A binder for this helical site on a bacterial glutamyl-tRNA amidotransferase faced a problem of mixed chemistry. A small nonpolar patch of leucine and alanine lay among arginines, lysines and carboxylates, so the binder had to cover the hydrocarbon without leaving nearby charges stranded. None of these designs was made or assayed, and all the structures and binding outcomes are computed predictions.

Target sequence: MVVPETATMSLKQKITDDMKAAMRSGDTKQRDTIRLLQAAIKQREVDERIVLDDAAVIAVIEKMLKQRRDSIAQYEAALRNDLADKEKDEVAILSAYMPQALNDAEIDTLIAEAISATGAKNMQDMGKVMALLKSRLAGRADMAKVSILIKEKISA

Starting binder: DRIERYMARLRIIFRLANDGGSDPDDVRNAFRDIIRELRRLAGGSPILRFLYEQLLEAREDFEALQ

Here is the predicted structure of the unmutated complex.
């Protein structure tokens, strides 16, 4: 009985391992989608001169998902379901890396903790609160809704 | 910008290669054209070099399935 080391590996390592598996299986759609994901990660790491942690990788994936979902909506509105389906294939592959969404109670708790930790009192403090929350909420909450909730709590 | 435009072009080439209905010579020509561009640019940019290397690997994968 062996505890696989994969239980503790980073998201970047999981993406790399999945690439290798897709190469062996001949799953060209997954392989090519992962290539694009790896390129987007590399772009961020080079531009910012850092190594991305899991939260930053999730943010990259979230941006890629948004772009594809916007394209799906446009193609469906134009009755081009053939093009929308190609986008949906990539969405399915990318979505497998996203963490489970937080419920409203979990989001409220994290917001309250971040406001307390930063001492935030007004909208000028919004950036500090959001910076603290970014890694905890990445890919798990609608950041527009979170921003509204922070504003409501600061004003309370 | 330039990186995002190259990634968009790679998406198109990958879809062409995966459709199964495309003439293999058309797919080869599409790979050749973008590989030639990226080879000229890759020496000055780590991300363009990464894309170039990924594209070479993808072309090899395409040929292996023919």
């Amino acid at each position: 009985m062996v505890v696989p080391e994969t239980a503790t590996m980073s998201l970047k390592q999981k993406i790399t391992d999945d690439m290798k598996a897709a190469m062996r299986s001949g799953d060209t759609k997954q392989r090519d989608t992962i290539r694009l994901l790896q390129a987007a990660i590399k772009q961020r790491e080079v531009d910012e001169r850092i190594v991305l942690d899991d939260a930053a990788v999730i943010a990259v994936i979230e941006k890629m998902l948004k772009q594809r979902r916007d394209s799906i909506a446009q193609y469906e509105a134009a009755l081009r379901n053939d093009l929308a389906d190609k986008e949906k294939d990539e969405v399915a592959i990318l979505s497998a890396y996203m963490p489970q969404a937080l419920n409203d109670a979990e989001i409220d708790t994290l917001i309250a903790e971040a406001i307390s930790a930063t001492g935030a009192k007004n909208m000028q403090d919004m950036g500090k609160v959001m910076a603290l929350l970014k890694s905890r909420l990445a890919g798990r909450a609608d950041m527009a809704k979170v921003s509204i909730l922070i504003k409501e709590k600061i004003s309370a | 910008d330039r990186i995002e435009r190259y990634m968009a072009r790679l998406r198109i080439i990958f879809r062409l290669a995966n459709d199964g209905g495309s003439d293999p010579d058309d797919v080869r020509n599409a790979f050749r054209d973008i590989i030639r561009e990226l080879r000229r640019l890759a020496g000055g940019s780590p991300i363009l070099r990464f894309l170039y290397e990924q594209l070479l690997e993808a072309r090899e994968d395409f040929e292996a399935l023919q």

The binder, a 66-residue miniprotein, engaged the target through helices 1 and 3. Each step swapped residues in the best design so far, the reference, and was compared with it.

## Step 1: positions 4 and 10

The binder's Glu4 formed a salt bridge with target Lys63, and its Leu10 grazed target Leu36. When p.Glu4Met and p.Leu10Lys were introduced, the predicted complex was far weaker, and both were dropped. The variant could not be placed reliably on the target. Losing the ion pair or putting a charge beside Leu36 might each have been responsible.

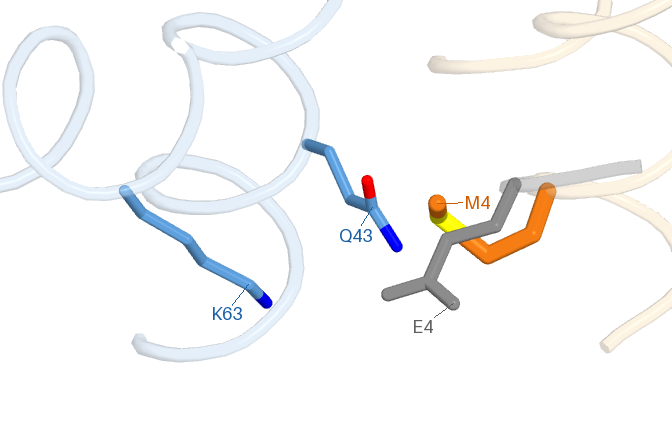
The p.Glu4Met variant is overlaid on the earlier pose near target Gln43 and Lys63, with the old side chain gray, the new one orange and target residues blue. Throughout, dashed lines are the polar contacts of just the one model drawn; only those that persist from model to model count as bonds in the text.

## Step 2: position 7

Met7 lay against target Ala39 and Ala40. With p.Met7Arg in the binder, predicted affinity fell, and methionine stayed. No dependable binding mode emerged, probably because alanine methyl groups offer a guanidinium nothing in return for the water it sheds.

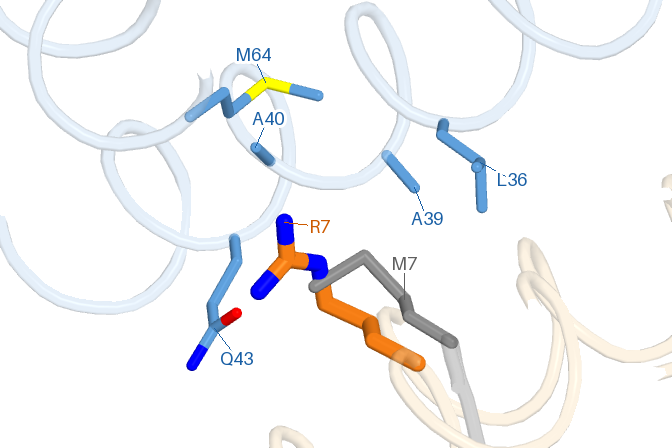
The p.Met7Arg swap is shown with target Leu36, Ala39, Ala40, Gln43 and Met64.

## Step 3: position 57

Glu57 both leaned on target Arg35 and paired with its charge. For p.Glu57Asp, the computed call was improved binding, making this the new reference. Aspartate kept the salt bridge but gave up the packing. A shorter side chain may have cost less to immobilize, although the contacts alone did not explain the gain.

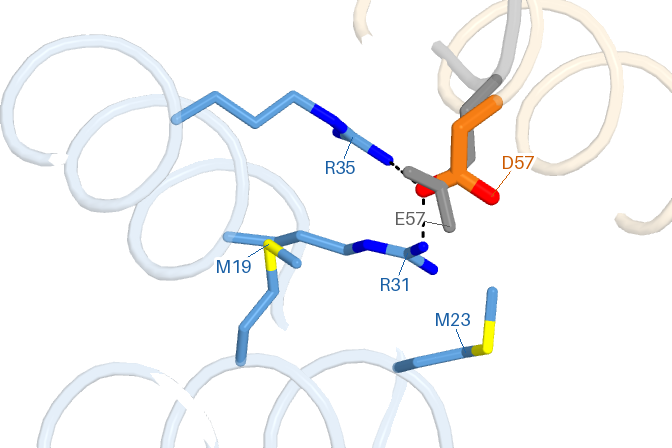
The p.Glu57Asp swap is shown with target Met19, Met23, Arg31 and Arg35.

## Step 4: position 14

Phe14 spread across target Asp32, Arg35 and Leu36. With p.Phe14Leu, the direction of predicted binding was downward, and the swap was discarded. Leucine reached only Asp32. The binder's Leu10 settled onto Leu36, but its Gln54 stopped packing on Arg35. The broad ring apparently covered a surface that leucine could not.

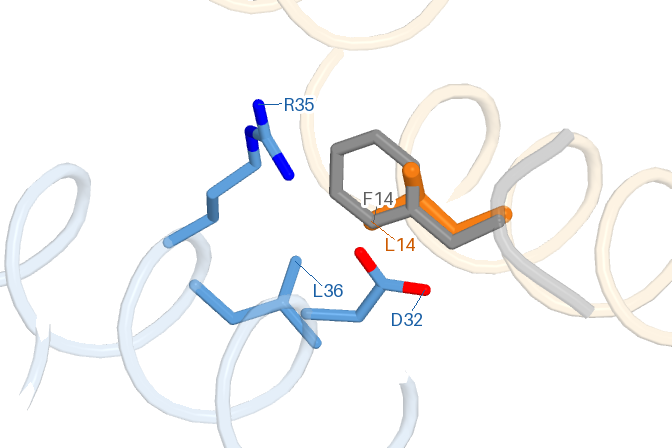
The p.Phe14Leu swap is shown with target Asp32, Arg35 and Leu36.

## Step 5: positions 47 and 65

Ile47 rested on target Lys42 and Gln43, while Leu65 brushed target Thr28. The changes were p.Ile47Phe and p.Leu65Glu, and the modelled outcome was an improvement, so both were carried forward.

Phe47 extended its coverage to target Ala39 and Val46, and Glu65 paired with target Arg31. The binder's Leu10 also packed against Leu36, while its Asp57 lost the bridge to Arg35. Either the larger nonpolar surface or the new ion pair could have helped.

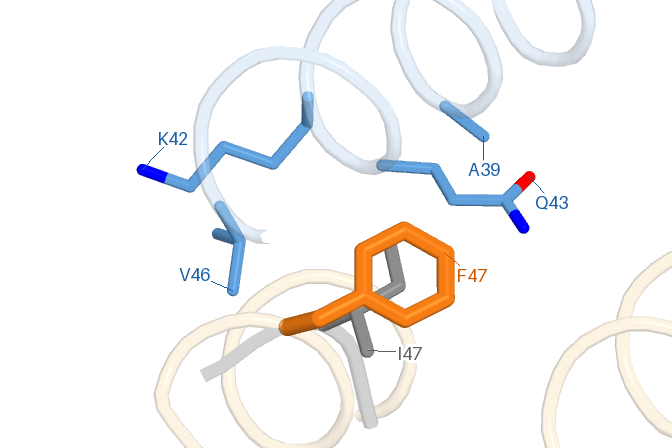
The p.Ile47Phe swap is shown with target Ala39, Lys42, Gln43 and Val46.

## Step 6: position 20

Gly20, in the loop after helix 1, had no lasting contact with the target. Once p.Gly20Pro was introduced, the predicted complex was tighter, and it became the reference. Proline made no steady contact either, but the binder's Asn18 now packed against target Thr28. By restricting the backbone, proline may have steadied the end of the helix.

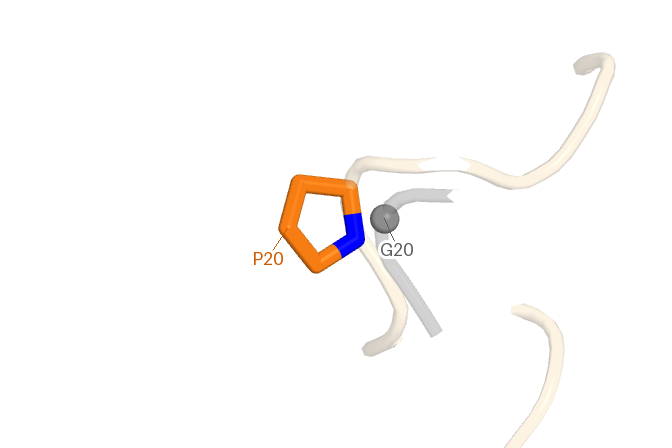
The p.Gly20Pro swap is shown, with no target residue near enough to draw.

## Step 7: positions 16, 39 and 54

The binder's Leu16 and Arg39 stood clear of the interface, whereas Gln54 packed on target Arg35 and hydrogen-bonded to its backbone. With p.Leu16Met, p.Arg39Lys and p.Gln54Leu, predicted affinity rose, and all three entered the reference.

Met16 and Lys39 still had no steady target partner. Leu54 kept the packing without the hydrogen bond, and Phe47 slipped off target Ala39. Leucine plausibly suited the aliphatic stem of Arg35, but the other swaps could have contributed through the fold.

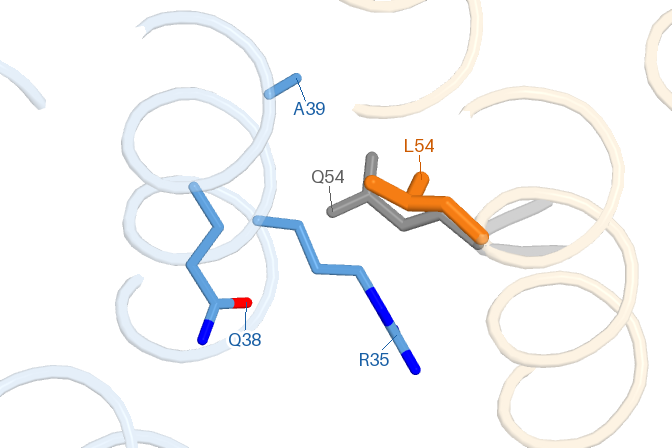
The p.Gln54Leu swap is shown with target Arg35, Gln38 and Ala39.

## Step 8: positions 10 and 14

Leu10 sat on target Leu36, and Phe14 still spanned Asp32, Arg35 and Leu36. The computed call for p.Leu10Tyr with p.Phe14Leu was greatly weakened binding, and neither was kept.

Tyr10 held Leu36, but Leu14 missed Arg35. The binder's Asn18 also let go of target Thr28, and its Phe50 of target Gln38. Leu14 had already been unfavorable alone, and a ring at position 10 evidently did not compensate.

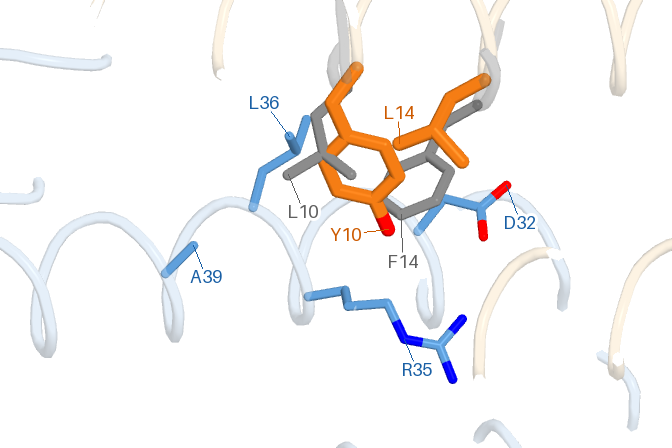
The p.Phe14Leu and p.Leu10Tyr swaps are shown with target Asp32, Arg35, Leu36 and Ala39.

## Step 9: positions 3, 7 and 11

Ile3 touched target Gln43, and Met7 touched Ala39. Arg11 lay on target Leu36 and bridged Glu87 and Glu90, close to the like-charged Arg68. With p.Ile3Met, p.Met7Phe and p.Arg11His, predicted binding showed no clear direction, so the reference stood.

Met3 retained Gln43, and Phe7 covered Ala39, Ala40 and Gln43. His11 stayed on Leu36 and hydrogen-bonded to Glu90. Wider packing and less repulsion from Arg68 may have offset the lost salt bridges.

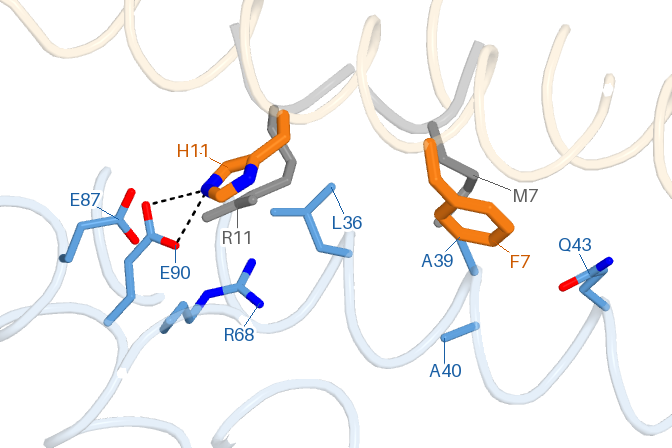
The p.Arg11His and p.Met7Phe swaps are shown with target Leu36, Ala39, Ala40, Gln43, Arg68, Glu87 and Glu90.

## Step 10: position 45

Ser45 was a loop residue without a steady target partner. The change was p.Ser45Asn, and the modelled outcome was essentially no change, so serine remained. Asparagine also stayed off the target. Phe47 regained target Ala39, apparently too small a gain to matter.

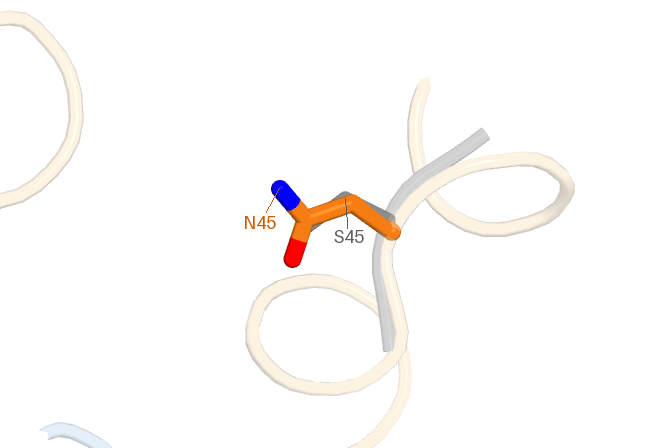
The p.Ser45Asn swap is shown, with no target residue within drawing range.

## Step 11: positions 47 and 58

Phe47 covered target Lys42, Gln43 and Val46, and Ala58 sat against target Arg35. When p.Phe47Leu and p.Ala58Glu were introduced, the predicted complex was much weaker, and both were rejected.

Leu47 fell short of Val46. Glu58 bridged Arg31 and Arg35 but came close to the target's Asp32, and the binder's Asn18 lost its packing on Thr28. Reduced coverage and carboxylate repulsion may together have outweighed the new ion pairs.

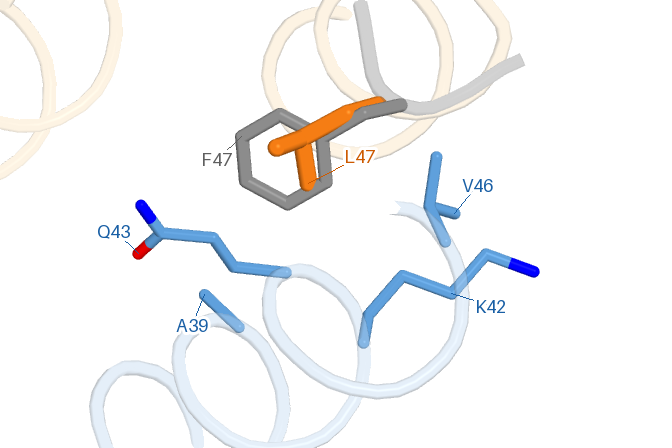
The p.Phe47Leu swap is shown with target Ala39, Lys42, Gln43 and Val46.

## Step 12: positions 14, 54 and 58

Phe14, Leu54 and Ala58 all packed around target Arg35, with Phe14 also on Asp32 and Leu36. With p.Phe14Tyr, p.Leu54Asp and p.Ala58Trp, predicted affinity fell sharply, and the reference was retained.

Tyr14 left Arg35, touched target Glu90 and hydrogen-bonded to target Thr33. Asp54 paired with Arg35, while Trp58 packed on Arg35 and Asp32 and hydrogen-bonded to the latter. Farther out, Asn18 and Phe50 lost their packing on target Thr28 and Gln38. The added bulk and polarity may have unseated the helices, though no swap could be singled out.

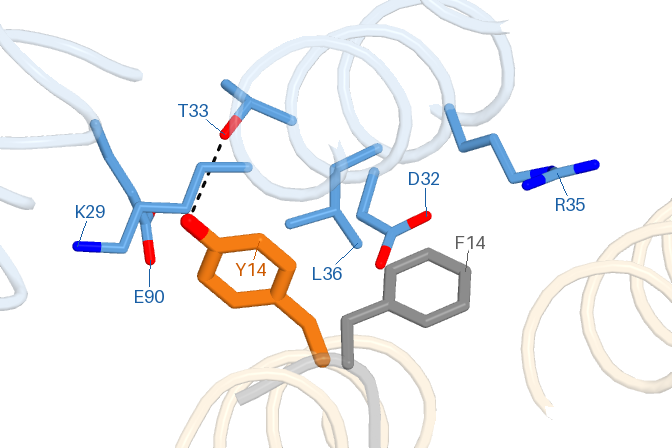
The p.Phe14Tyr swap is shown with target Lys29, Asp32, Thr33, Arg35, Leu36 and Glu90.

## Step 13: positions 4 and 65

Glu4 by now had no steady target contact, while Glu65 paired with target Arg31. The computed call for p.Glu4Thr with p.Glu65Met was roughly unchanged binding, and neither was adopted. Thr4 stayed off the target, and Met65 only skimmed Thr28. The peripheral salt bridge thus seemed dispensable, which pointed tentatively to Phe47 as the useful swap in step 5.

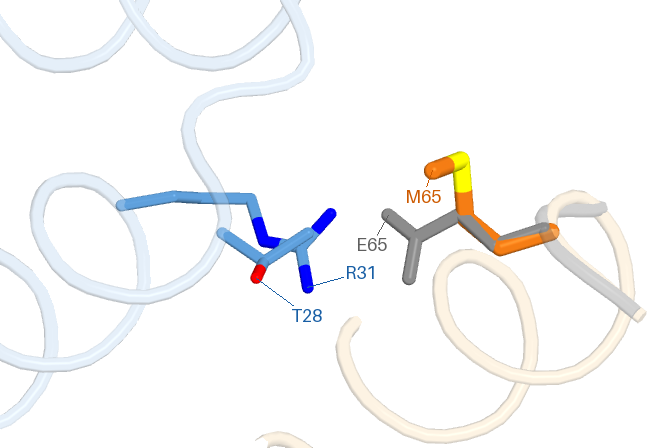
The p.Glu65Met swap is shown with target Thr28 and Arg31.

## Step 14: position 3

Ile3 rested on target Gln43. With p.Ile3Lys, predicted binding moved neither up nor down appreciably, and isoleucine stayed. Lysine kept the packing and added a salt bridge to target Asp47. At the interface edge, that pairing probably did little more than repay its desolvation.

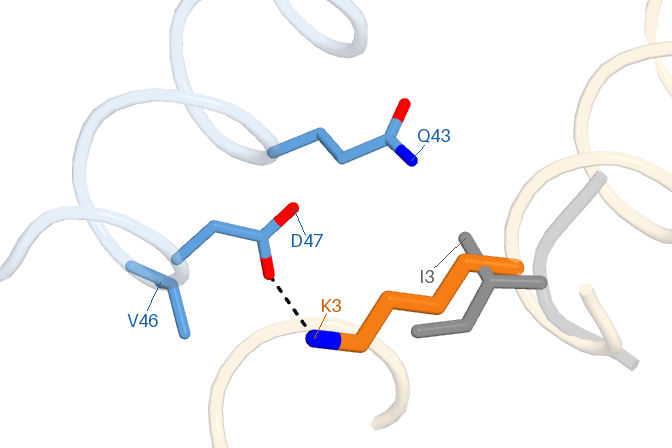
The p.Ile3Lys swap is shown with target Gln43, Val46 and Asp47.

## Step 15: positions 7, 15 and 47

Met7 touched target Ala39, Arg15 bridged target Glu87 and Glu90, and Phe47 covered target Lys42, Gln43 and Val46. The changes were p.Met7Ile, p.Arg15Asn and p.Phe47Tyr, and the modelled outcome was a decline, so none was kept.

Ile7 reached Ala39 and Ala40, and Tyr47 preserved the ring's packing while hydrogen-bonding to the Ala39 backbone. Asn15, however, hardly reached Glu90, and Asn18 lost its packing on target Thr28. The missing salt bridges were the likeliest cause, though this was not tested separately.

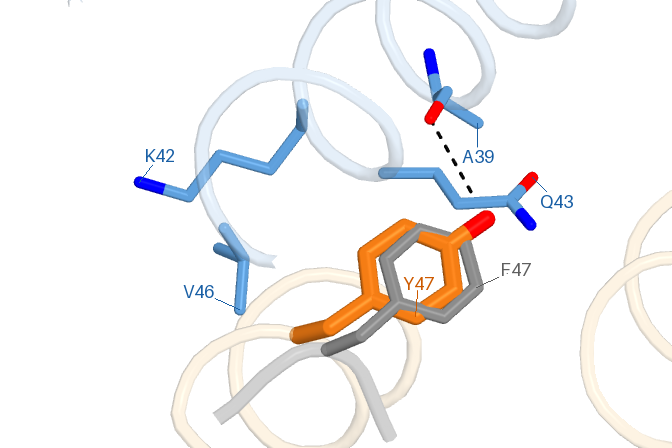
The p.Phe47Tyr swap is shown with target Ala39, Lys42, Gln43 and Val46.

## Step 16: positions 11, 58 and 61

Arg11 lay on target Leu36, near Arg68, and bridged Glu87 and Glu90. Ala58 touched target Arg35, while Asp61 paired with Arg35 and packed on Arg31. When p.Arg11Gly, p.Ala58Trp and p.Asp61Tyr were introduced, the predicted complex was far weaker, and all were dropped.

No trustworthy pose was obtained. Stripping charges from both contact helices, placing a flexible glycine within one and crowding Arg35 were all plausible causes.

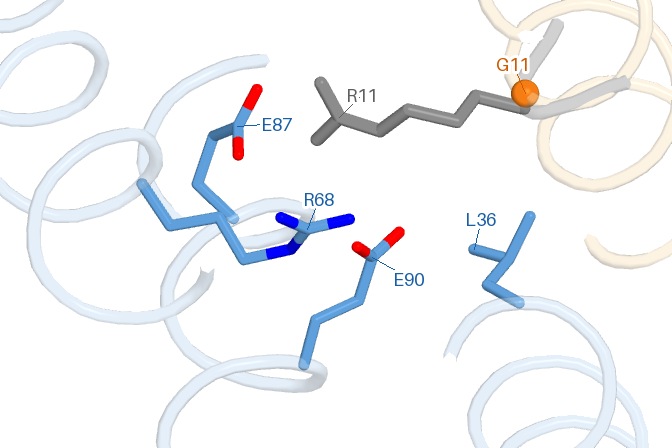
The p.Arg11Gly variant is overlaid on the earlier pose near target Leu36, Arg68, Glu87 and Glu90.

## Step 17: position 12

Ile12 made no persistent contact with the target. With p.Ile12Arg in the binder, predicted affinity held about level, and the reference did not change. Arginine found no steady partner either, as expected for a position outside the interface.

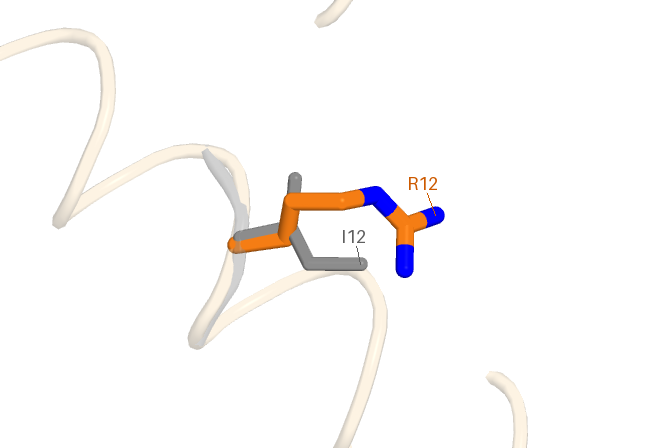
The p.Ile12Arg swap is shown, with no target residue close enough to appear.

## What the target wanted

The best design was the reference from step 7, carrying p.Leu16Met, p.Gly20Pro, p.Arg39Lys, p.Ile47Phe, p.Gln54Leu, p.Glu57Asp and p.Leu65Glu. It had a confidently modelled interface and was predicted to bind far better than the starting binder.

Final binder: DRIERYMARLRIIFRMANDPGSDPDDVRNAFRDIIRELKRLAGGSPFLRFLYELLLDAREDFEAEQ

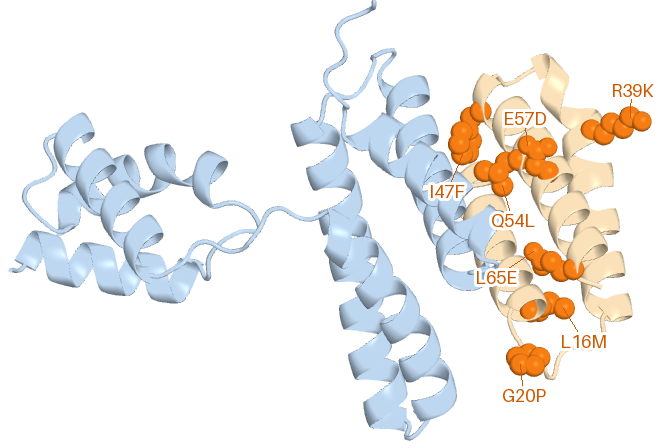
The final complex is shown with the target pale blue, the binder pale orange and side chains that differ from the start as orange spheres.

The predictions favored a nonpolar center, with binder Met7 and Leu10 on target Ala39 and Leu36, and Phe14 across Asp32, Arg35 and Leu36. On helix 3, they favored Phe47 reaching target Val46, with Leu54 and a small Ala58 against Arg35. Phe50, never varied, covered target Gln38, Ala39 and Lys42.

Around that center, the favored designs matched the target's charges. Binder Arg11 and Arg15 faced Glu87 and Glu90, Asp19 faced Lys86, and Asp61 faced Arg35, while Asn18 hydrogen-bonded to Thr28 and Asp32. Proline at binder position 20 and aspartate at 57 were favored despite making no steady contact in the final model. Positions 3, 4, 12, 45 and 65 tolerated the swaps tried on the final design.

The predictions argued most directly against arginine at binder position 7 and leucine at 14. Combined swaps also cautioned against lysine at 10, leucine at 47, bulk or charge at 58, and removing the charges at 15 or 61. Extra salt bridges and hydrogen bonds did not rescue predicted binding in variants that gave up central packing.